# Side-chain replacements in a minibinder against a DUF3168 protein

The target was a DUF3168 domain-containing protein from Desulfocurvibacter africanus.

Target sequence: MIALLMDSLKGLLQERLADVRLPAVNQTVRAAPVVYLGCLPPPSLDAGPAAEAYPFVLLRWSAGQDEEGASLETVRIEVGVYGANAQAGQDVQEVQAYVLNLLARVRLVLRETRRIDGWELTLPMDSLLDEEAACPFGRASIVTTWRTPAPEQPQEEDFYGQDYGQDQQEQG

Starting binder: SREEELRRAFNRLLDAVEDAILSGEPSEEVERRGREFFEKLADMIGGEEYAVFFDEDGDVLPEPER

Folding the sequences together gives this model.
């Protein structure tokens, strides 16, 4: 169930953020953020830091909770941005603007969607700036919690249990 | 606490940025909440542990222009 939510979130965000244009390391043209699941890709050819992943959105499942009648899953969404002019020492505030813009667009997409594969977003979404991210990089995160009703076990009327684990499903 | 106030200011700023994105126009509210947030951030970072570290290494955010 969580794997379906994560795949659907990735697809949604890739589609809805495809028109975002942010600076990318070692590129002269801006790019849309890449959406990753779980972890950032390793640096290519063992050459240096994960800076090549920027700009990114990273989805990480961080917690699951079963409550009476519902399941809650927590997905942490991290954003990372890069400021080419901040790297050159010319506009150190651009990184903060990119963080705010990307994070806000992610939050808008989620608020407008509200429900994915039977999972419903609970509000508010709690966001945090990563104060330790070093220029020319900016990072921030959102904690999102998704709720779905725990499946009620369909009662097997007239049956004494599940030793028939293979009730034949009659197809039309 | 100061961390909770900073987080709340950040989320308030994000709300204003989201509204500006939807309207497609510049927003005085973004500027106002941005100033509030960055003032609070500078108070935390500009405290003993953050401002000193960044000024010494030349990687410090300058004080925001008004």
């Amino acid at each position: 169930m969580i794997a379906l939510l994560m795949d659907s979130l990735k697809g949604l965000l890739q589609e809805r953020l495809a028109d975002v244009r942010l600076p990318a390391v070692n590129q002269t043209v801006r790019a849309a953020p890449v959406v990753y699941l779980g972890c950032l890709p390793p640096p290519s050819l063992d050459a240096g830091p994960a800076a090549e992943a920027y700009p990114f959105v990273l989805l990480r499942w961080s917690a699951g909770q079963d409550e009476e009648g519902a399941s809650l899953e927590t997905v942490r969404i991290e954003v990372g941005v890069y400021g080419a002019n901040a790297q050159a020492g010319q506009d150190v505030q651009e990184v903060q603007a990119y963080v705010l813009n990307l994070l806000a667009r992610v939050r808008l997409v989620l608020r407008e969607t509200r429900r994915i594969d039977g999972w419903e977003l609970t509000l508010p979404m709690d966001s945090l700036l990563d104060e330790e991210a070093a220029c020319p990089f900016g990072r921030a995160s959102i904690v999102t919690t998704w709720r779905t009703p725990a499946p009620e076990q369909p009662q097997e009327e007239d049956f004494y249990g599940q030793d028939y684990g293979q009730d034949q499903q009659e197809q039309g | 606490s100061r961390e909770e106030e900073l987080r709340r200011a950040f989320n308030r700023l994000l709300d204003a940025v989201e509204d500006a994105i939807l309207s497609g126009e510049p927003s005085e509210e973004v500027e106002r909440r941005g100033r509030e947030f960055f003032e609070k951030l500078a108070d935390m970072i500009g405290g003993e542990e953050y401002a000193v570290f960044f000024d010494e290494d030349g990687d410090v955010l300058p004080e925001p222009e008004r």

All structures and binding outcomes described here were computed, not measured.

## 1. L6A+E36A+Y50K

According to the prediction, L6A+E36A+Y50K made the binder better at holding the target. Binder L6 had only grazed target E131, and A6 made no lasting contact. Positions 36 and 50 had no stable partner on the target before or after, while binder E18 lost its packing against target R107. The contacts did not explain the gain. This variant became the parent, the design to build on and compare against.

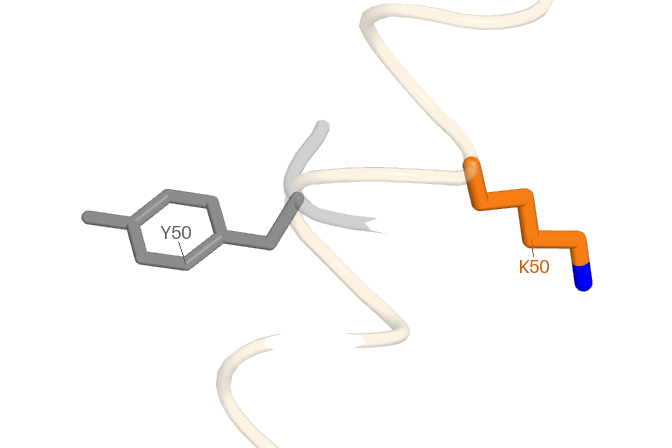
Y50K, with the old binder laid onto the new pose, the old side chain gray and the new one orange; no target residue (blue in close-ups) was near enough to draw. Only one of the repeated predictions is pictured each time, with dashes for its possible hydrogen bonds; the description keeps to bonds found in a majority of the models.

## 2. I21L+P62V

Compared with the parent, the binder carrying I21L+P62V showed a large gain in predicted affinity. In the binder's first helix, I21 had rested against target R105 and L108, whereas L21 met A104 and L108. In its second strand, V62 reached target E94, where proline had made no lasting contact.

The pose shifted: binder R7 gained a salt bridge to target E131 and binder F38 reached target Q93 and A97, although binder F10 and N11 gave up some contacts. Better overall seating may explain the gain, but neither replacement was tested alone. Both were carried forward.

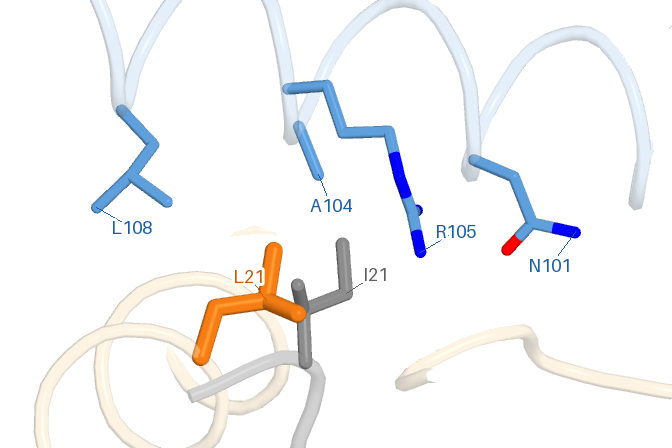
I21L beside target N101, A104, R105 and L108.

## 3. F10Y+A42M

Following F10Y+A42M, predicted binding was sharply reduced, and the binder could not be placed reliably. In the parent's first helix, F10 had sat against target L100, L103 and L129, while A42 in its second helix only brushed target Q93. Burying a tyrosine hydroxyl among leucines was probably costly, though the larger methionine may also have interfered. The parent was kept.

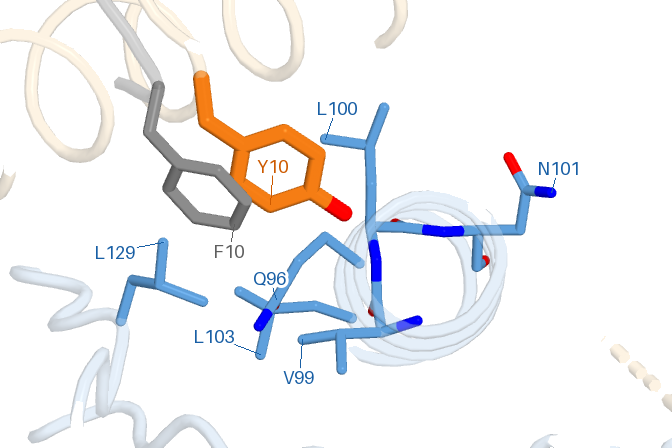
F10Y laid onto the parent's pose, near target L100, L103 and L129.

## 4. F38W+D59V

In the model, F38W+D59V rendered the binder much less sticky toward the target. In the second helix, W38 kept phenylalanine's contacts with target Q93, Q96 and A97 and added L100. In the second strand, D59 had formed a salt bridge with target R105; V59 instead touched target L100 and made a backbone hydrogen bond to N101.

Binder D57 and G58 also lost their backbone hydrogen bonds to target R105. The extra packing apparently could not make up for this polar network, although tryptophan's bulk may have carried its own cost. Neither replacement was retained.

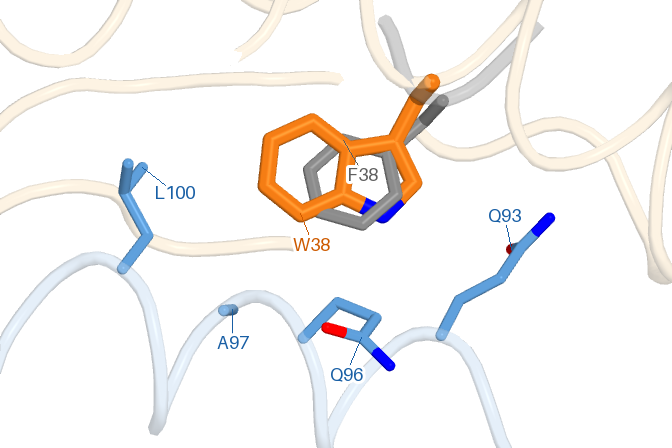
F38W beside target Q93, Q96, A97 and L100.

## 5. E18W+A42H

For E18W+A42H, the model expected binding to fall steeply, and it gave no trustworthy pose. Binder E18, in the first helix, had formed salt bridges with target R107 and R111. Bulky, uncharged tryptophan could not supply those, a likely reason for the loss, though histidine at the lightly engaged position 42 may have contributed. The parent stayed.

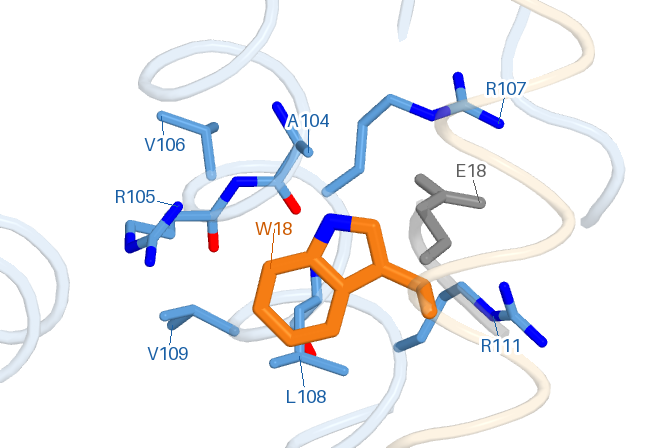
E18W laid onto the parent's pose, near target R107, L108 and R111.

## 6. E3R+G47A

The prediction was that E3R+G47A gave the binder a better hold on the target. Near the start of the first helix, E3 had barely reached the like-charged target E131, whereas R3 lay against it and formed a salt bridge. In a binder loop, A47 brushed target Q93, where glycine had made no steady contact.

Binder V17, L21 and V62 also gained contacts with target L100, R105 and Q93, respectively. Charge complementarity was a plausible cause, but its share could not be separated from that of G47A. This variant became the parent.

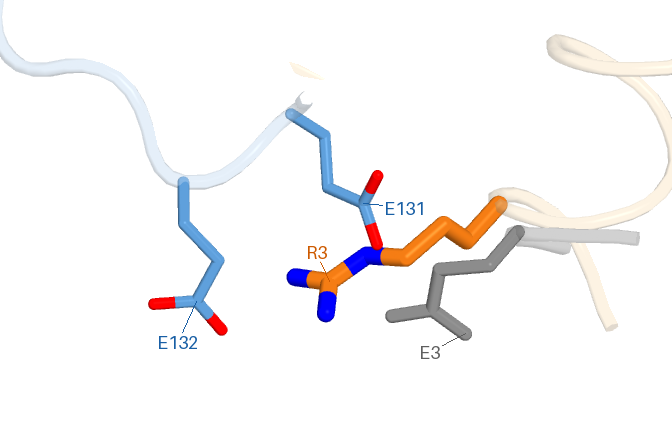
E3R beside target E131 and E132.

## 7. V17T+L41F+A42L

Relative to the parent, V17T+L41F+A42L showed a large loss of predicted affinity, with no dependable pose. Binder V17 had touched target L100 and A104, and binder L41, in the second helix, had lain against target Q93 and Q96. Threonine resembles valine in shape but carries a hydroxyl, which may have suited that nonpolar patch poorly. The larger residues at 41 and 42 could also have crowded the interface. All were discarded.

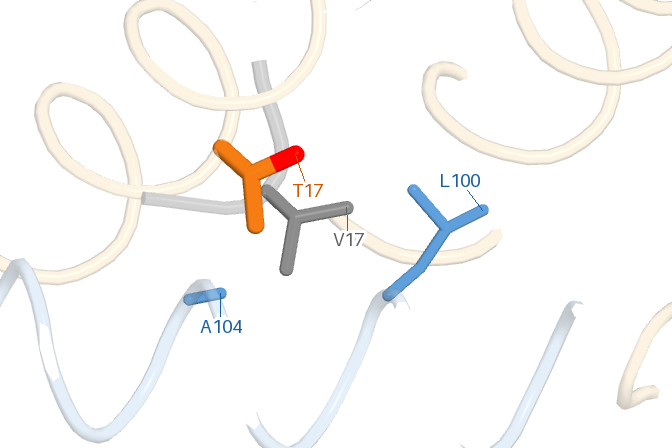
V17T beside target L100 and A104.

## 8. L14M+F37L

After L14M+F37L, computed binding was greatly reduced. Binder L14, in the middle of the first helix, had contacted target L100, L103, A104 and R107; M14 lost L100. In the second helix, L37 failed to keep phenylalanine's contact with target L129.

The pose shifted, with binder R7 trading its salt bridge to target E131 for one to D126, and binder L13 leaving target L100. Both replacements were hydrophobic, which suggested that shape and reach mattered too. The parent was unchanged.

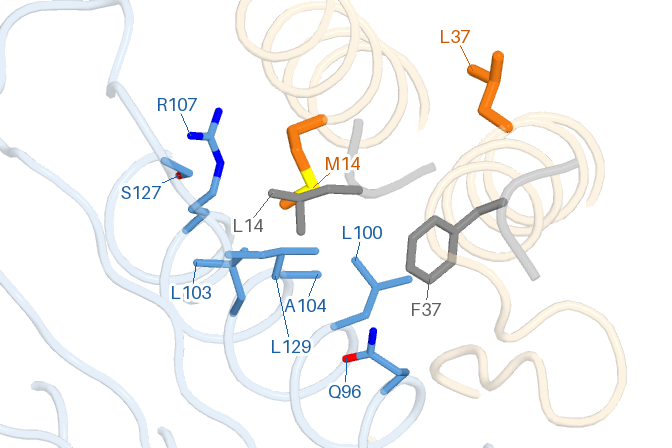
L14M+F37L with target L100, L103, A104, R107 and L129.

## 9. L41A+K50S

As modelled, L41A+K50S left the binder far less sticky, and no reliable complex emerged. Alanine probably could not span leucine's reach to target Q93 and Q96. Binder K50, a loop residue without a partner when first introduced, formed a salt bridge with target D91 and touched Q93 in the current parent. Short, neutral serine could not reproduce that charge pairing. Either loss may have mattered, and the variant was dropped.

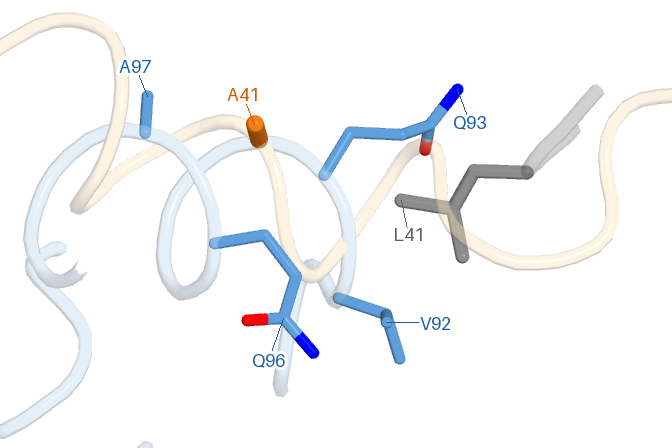
L41A laid onto the parent's pose, near target V92, Q93, Q96 and A97.

## 10. F10H+E18Q

With F10H+E18Q, binding was expected to fall sharply, and the binder's placement was uncertain. Histidine offered a smaller, more polar ring to target L100, L103 and L129. Glutamine kept glutamate's size but lacked the charge that had paired with target R107 and R111. The result fitted the earlier losses at these positions, suggesting a need for a nonpolar ring at 10 and an acid at 18 without isolating either. The parent was kept.

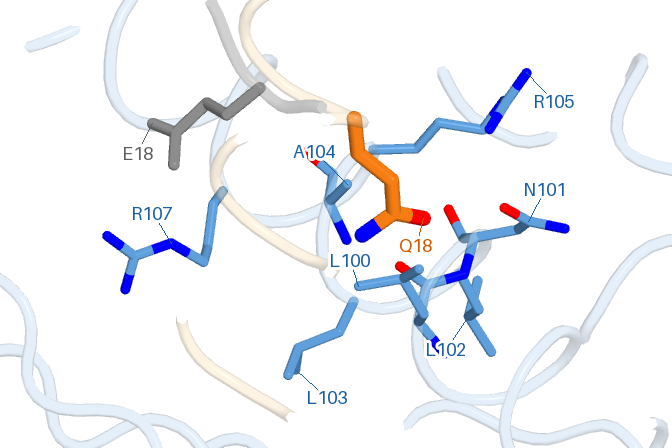
E18Q laid onto the parent's pose, near target A104, R105 and R107.

## 11. L14Q+F37Y

According to the prediction, L14Q+F37Y made the binder much worse at holding the target. No convincing pose was found. Glutamine introduced an amide where leucine had met target L100, L103 and A104, and tyrosine added a hydroxyl to the ring that had touched target L129. Polar groups give up water when buried, and these nonpolar side chains probably offered little in return. Neither replacement was kept.

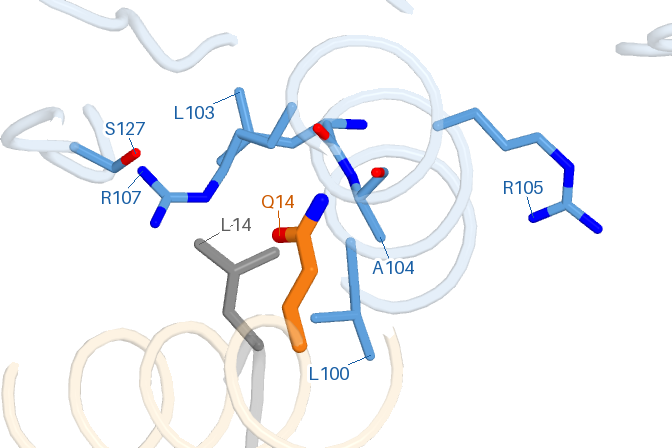
L14Q laid onto the parent's pose, near target L100, L103, A104 and R107.

## 12. R3E+V60F

Against the parent, the binder carrying R3E+V60F showed a large loss of computed affinity. With glutamate back at position 3, the salt bridge to target E131 disappeared, as did the one from binder R7. In the second strand, F60 kept valine's packing against target L100 and its backbone hydrogen bond to N101, but binder V17 lost target L100 and binder L21 lost target A104. Charge repulsion, displacement by the larger ring, or both could have been responsible. The variant was set aside.

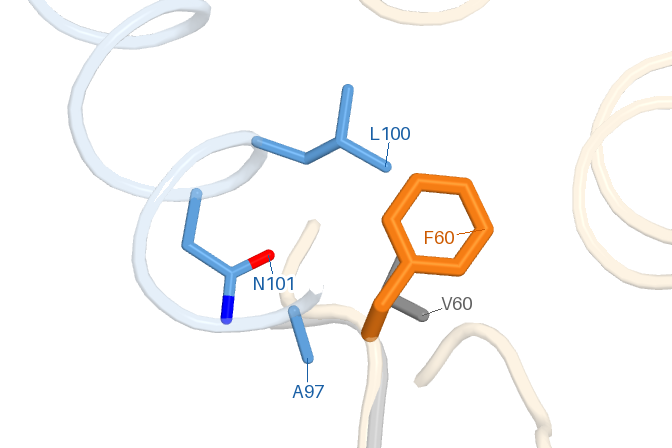
V60F beside target A97, L100 and N101.

## 13. D19Q+L41H

Following D19Q+L41H, modelled binding was much weaker, and no pose could be trusted. Binder D19, in the first helix, had formed a salt bridge with target R111 that neutral glutamine could not preserve. Histidine put a polar ring where leucine had fitted against target Q93 and Q96. Lost charge and poorer fit were both plausible causes. The parent remained.

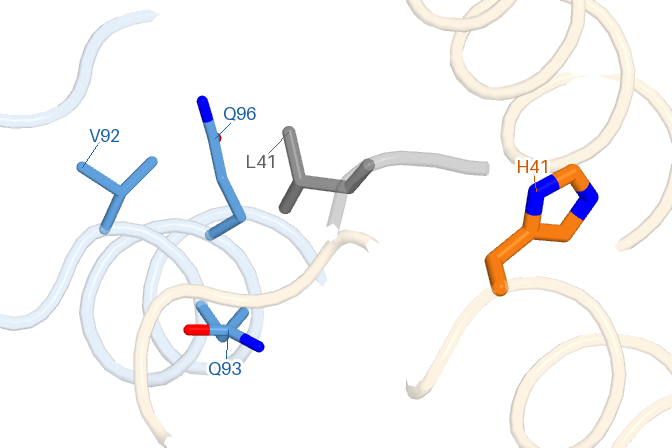
L41H laid onto the parent's pose, near target V92, Q93 and Q96.

## 14. V17A+L22A

In the calculation, V17A+L22A rendered the binder far less sticky. In the first helix, V17 had pressed against target L100 and A104, and L22 against target L108. A17 only skimmed A104, and A22 scarcely reached target L108 and R111. Farther away, binder L41 and V62 lost contact with target Q93 and E94, respectively. The alanines seemed too small to maintain close packing along the target helix, and neither was adopted.

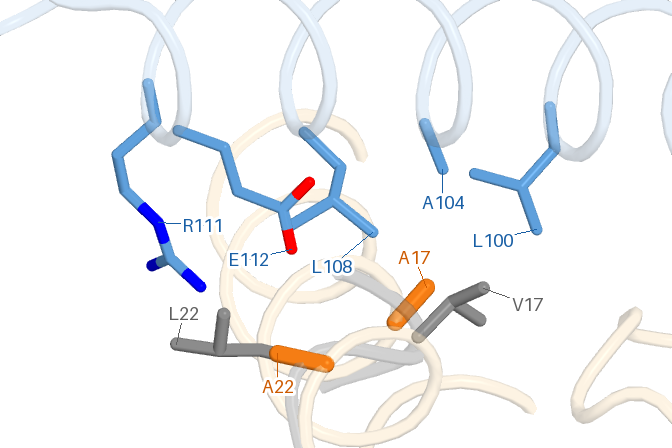
V17A+L22A with target L100, A104, L108 and R111.

## 15. A42Q+V62A

For A42Q+V62A, the model expected a large fall in binding. Binder Q42 lost alanine's faint touch on target Q93, and A62 lost valine's packing against target Q93 and E94. The pose moved, separating binder V17 from target L100 and binder F38 from target A97. Several contact changes reversed those of variant 2, hinting that V62 helped seat the binder, although Q42 could also have disturbed it. The parent was retained.

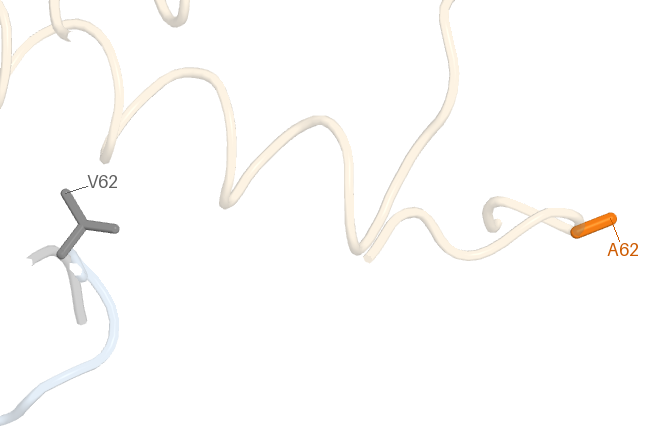
V62A, with the old binder laid onto the new pose and no target residue near enough to draw.

## 16. V17A+L21F+L41I

By the prediction, V17A+L21F+L41I left the binder with a much poorer hold on the target and no well-defined pose. Alanine shortened the side chain that had met target L100 and A104. Phenylalanine added bulk where L21 had fitted against target A104, R105 and L108, and isoleucine moved the branch point of the side chain facing target Q93 and Q96. Any of these could have spoiled the fit, and none was kept.

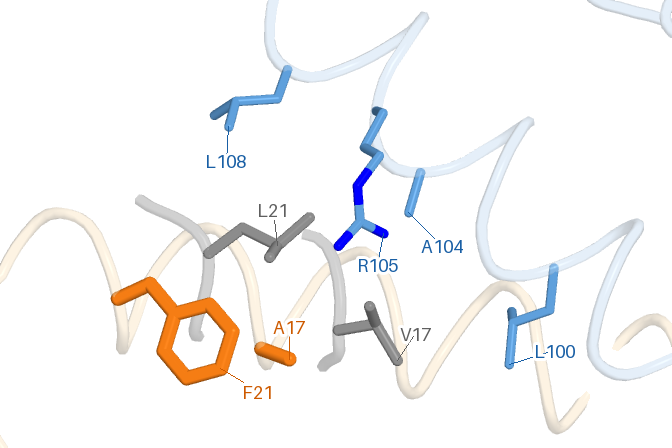
V17A+L21F laid onto the parent's pose, near target L100, A104, R105 and L108.

## The resulting design and what the predictions favored

Variant 6 was the best design, with far better predicted binding than the starting binder and a confidently modelled interface. It carried E3R+L6A+I21L+E36A+G47A+Y50K+P62V.

Final binder: SRREEARRAFNRLLDAVEDALLSGEPSEEVERRGRAFFEKLADMIGAEEKAVFFDEDGDVLVEPER

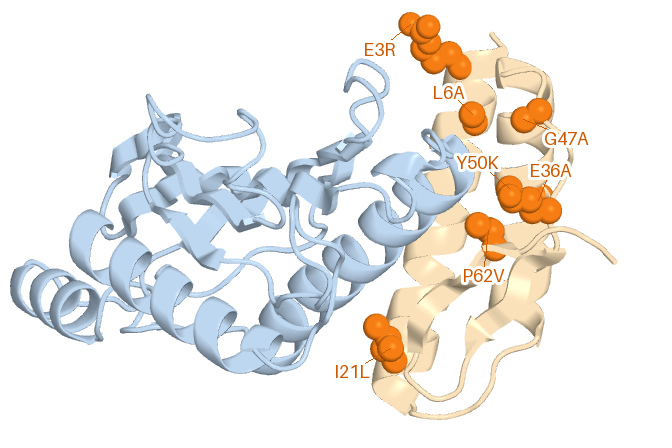
The final complex, with the target pale blue, the binder pale orange and the side chains that differ from the start as orange spheres.

Because replacements always came in groups, preferences at single positions remained inferences. The predictions favored a closely fitted nonpolar core, with binder F10, L13, L14, V17, L21, L22 and F37 covering target L100, L103, A104, L108 and L129. Beside it, they favored phenylalanine at binder position 38, leucine at 41 and valine at 62, gathered around target Q93.

At the edges, they favored complementary charges: binder R3 and R7 against target E131, binder E18 and D19 against the target's R107 and R111 patch, binder K50 against target D91, and binder D59 against target R105. Backbone hydrogen bonds tied binder D57 and G58 to target R105, and binder V60 to target N101.

The changes to avoid, by these predictions, were adding polar groups to the core, removing those charges, and shrinking or enlarging side chains that already fitted. Every variant that enlarged binder A42 or replaced binder L41 also fared much worse, so alanine and leucine remained the favored choices there.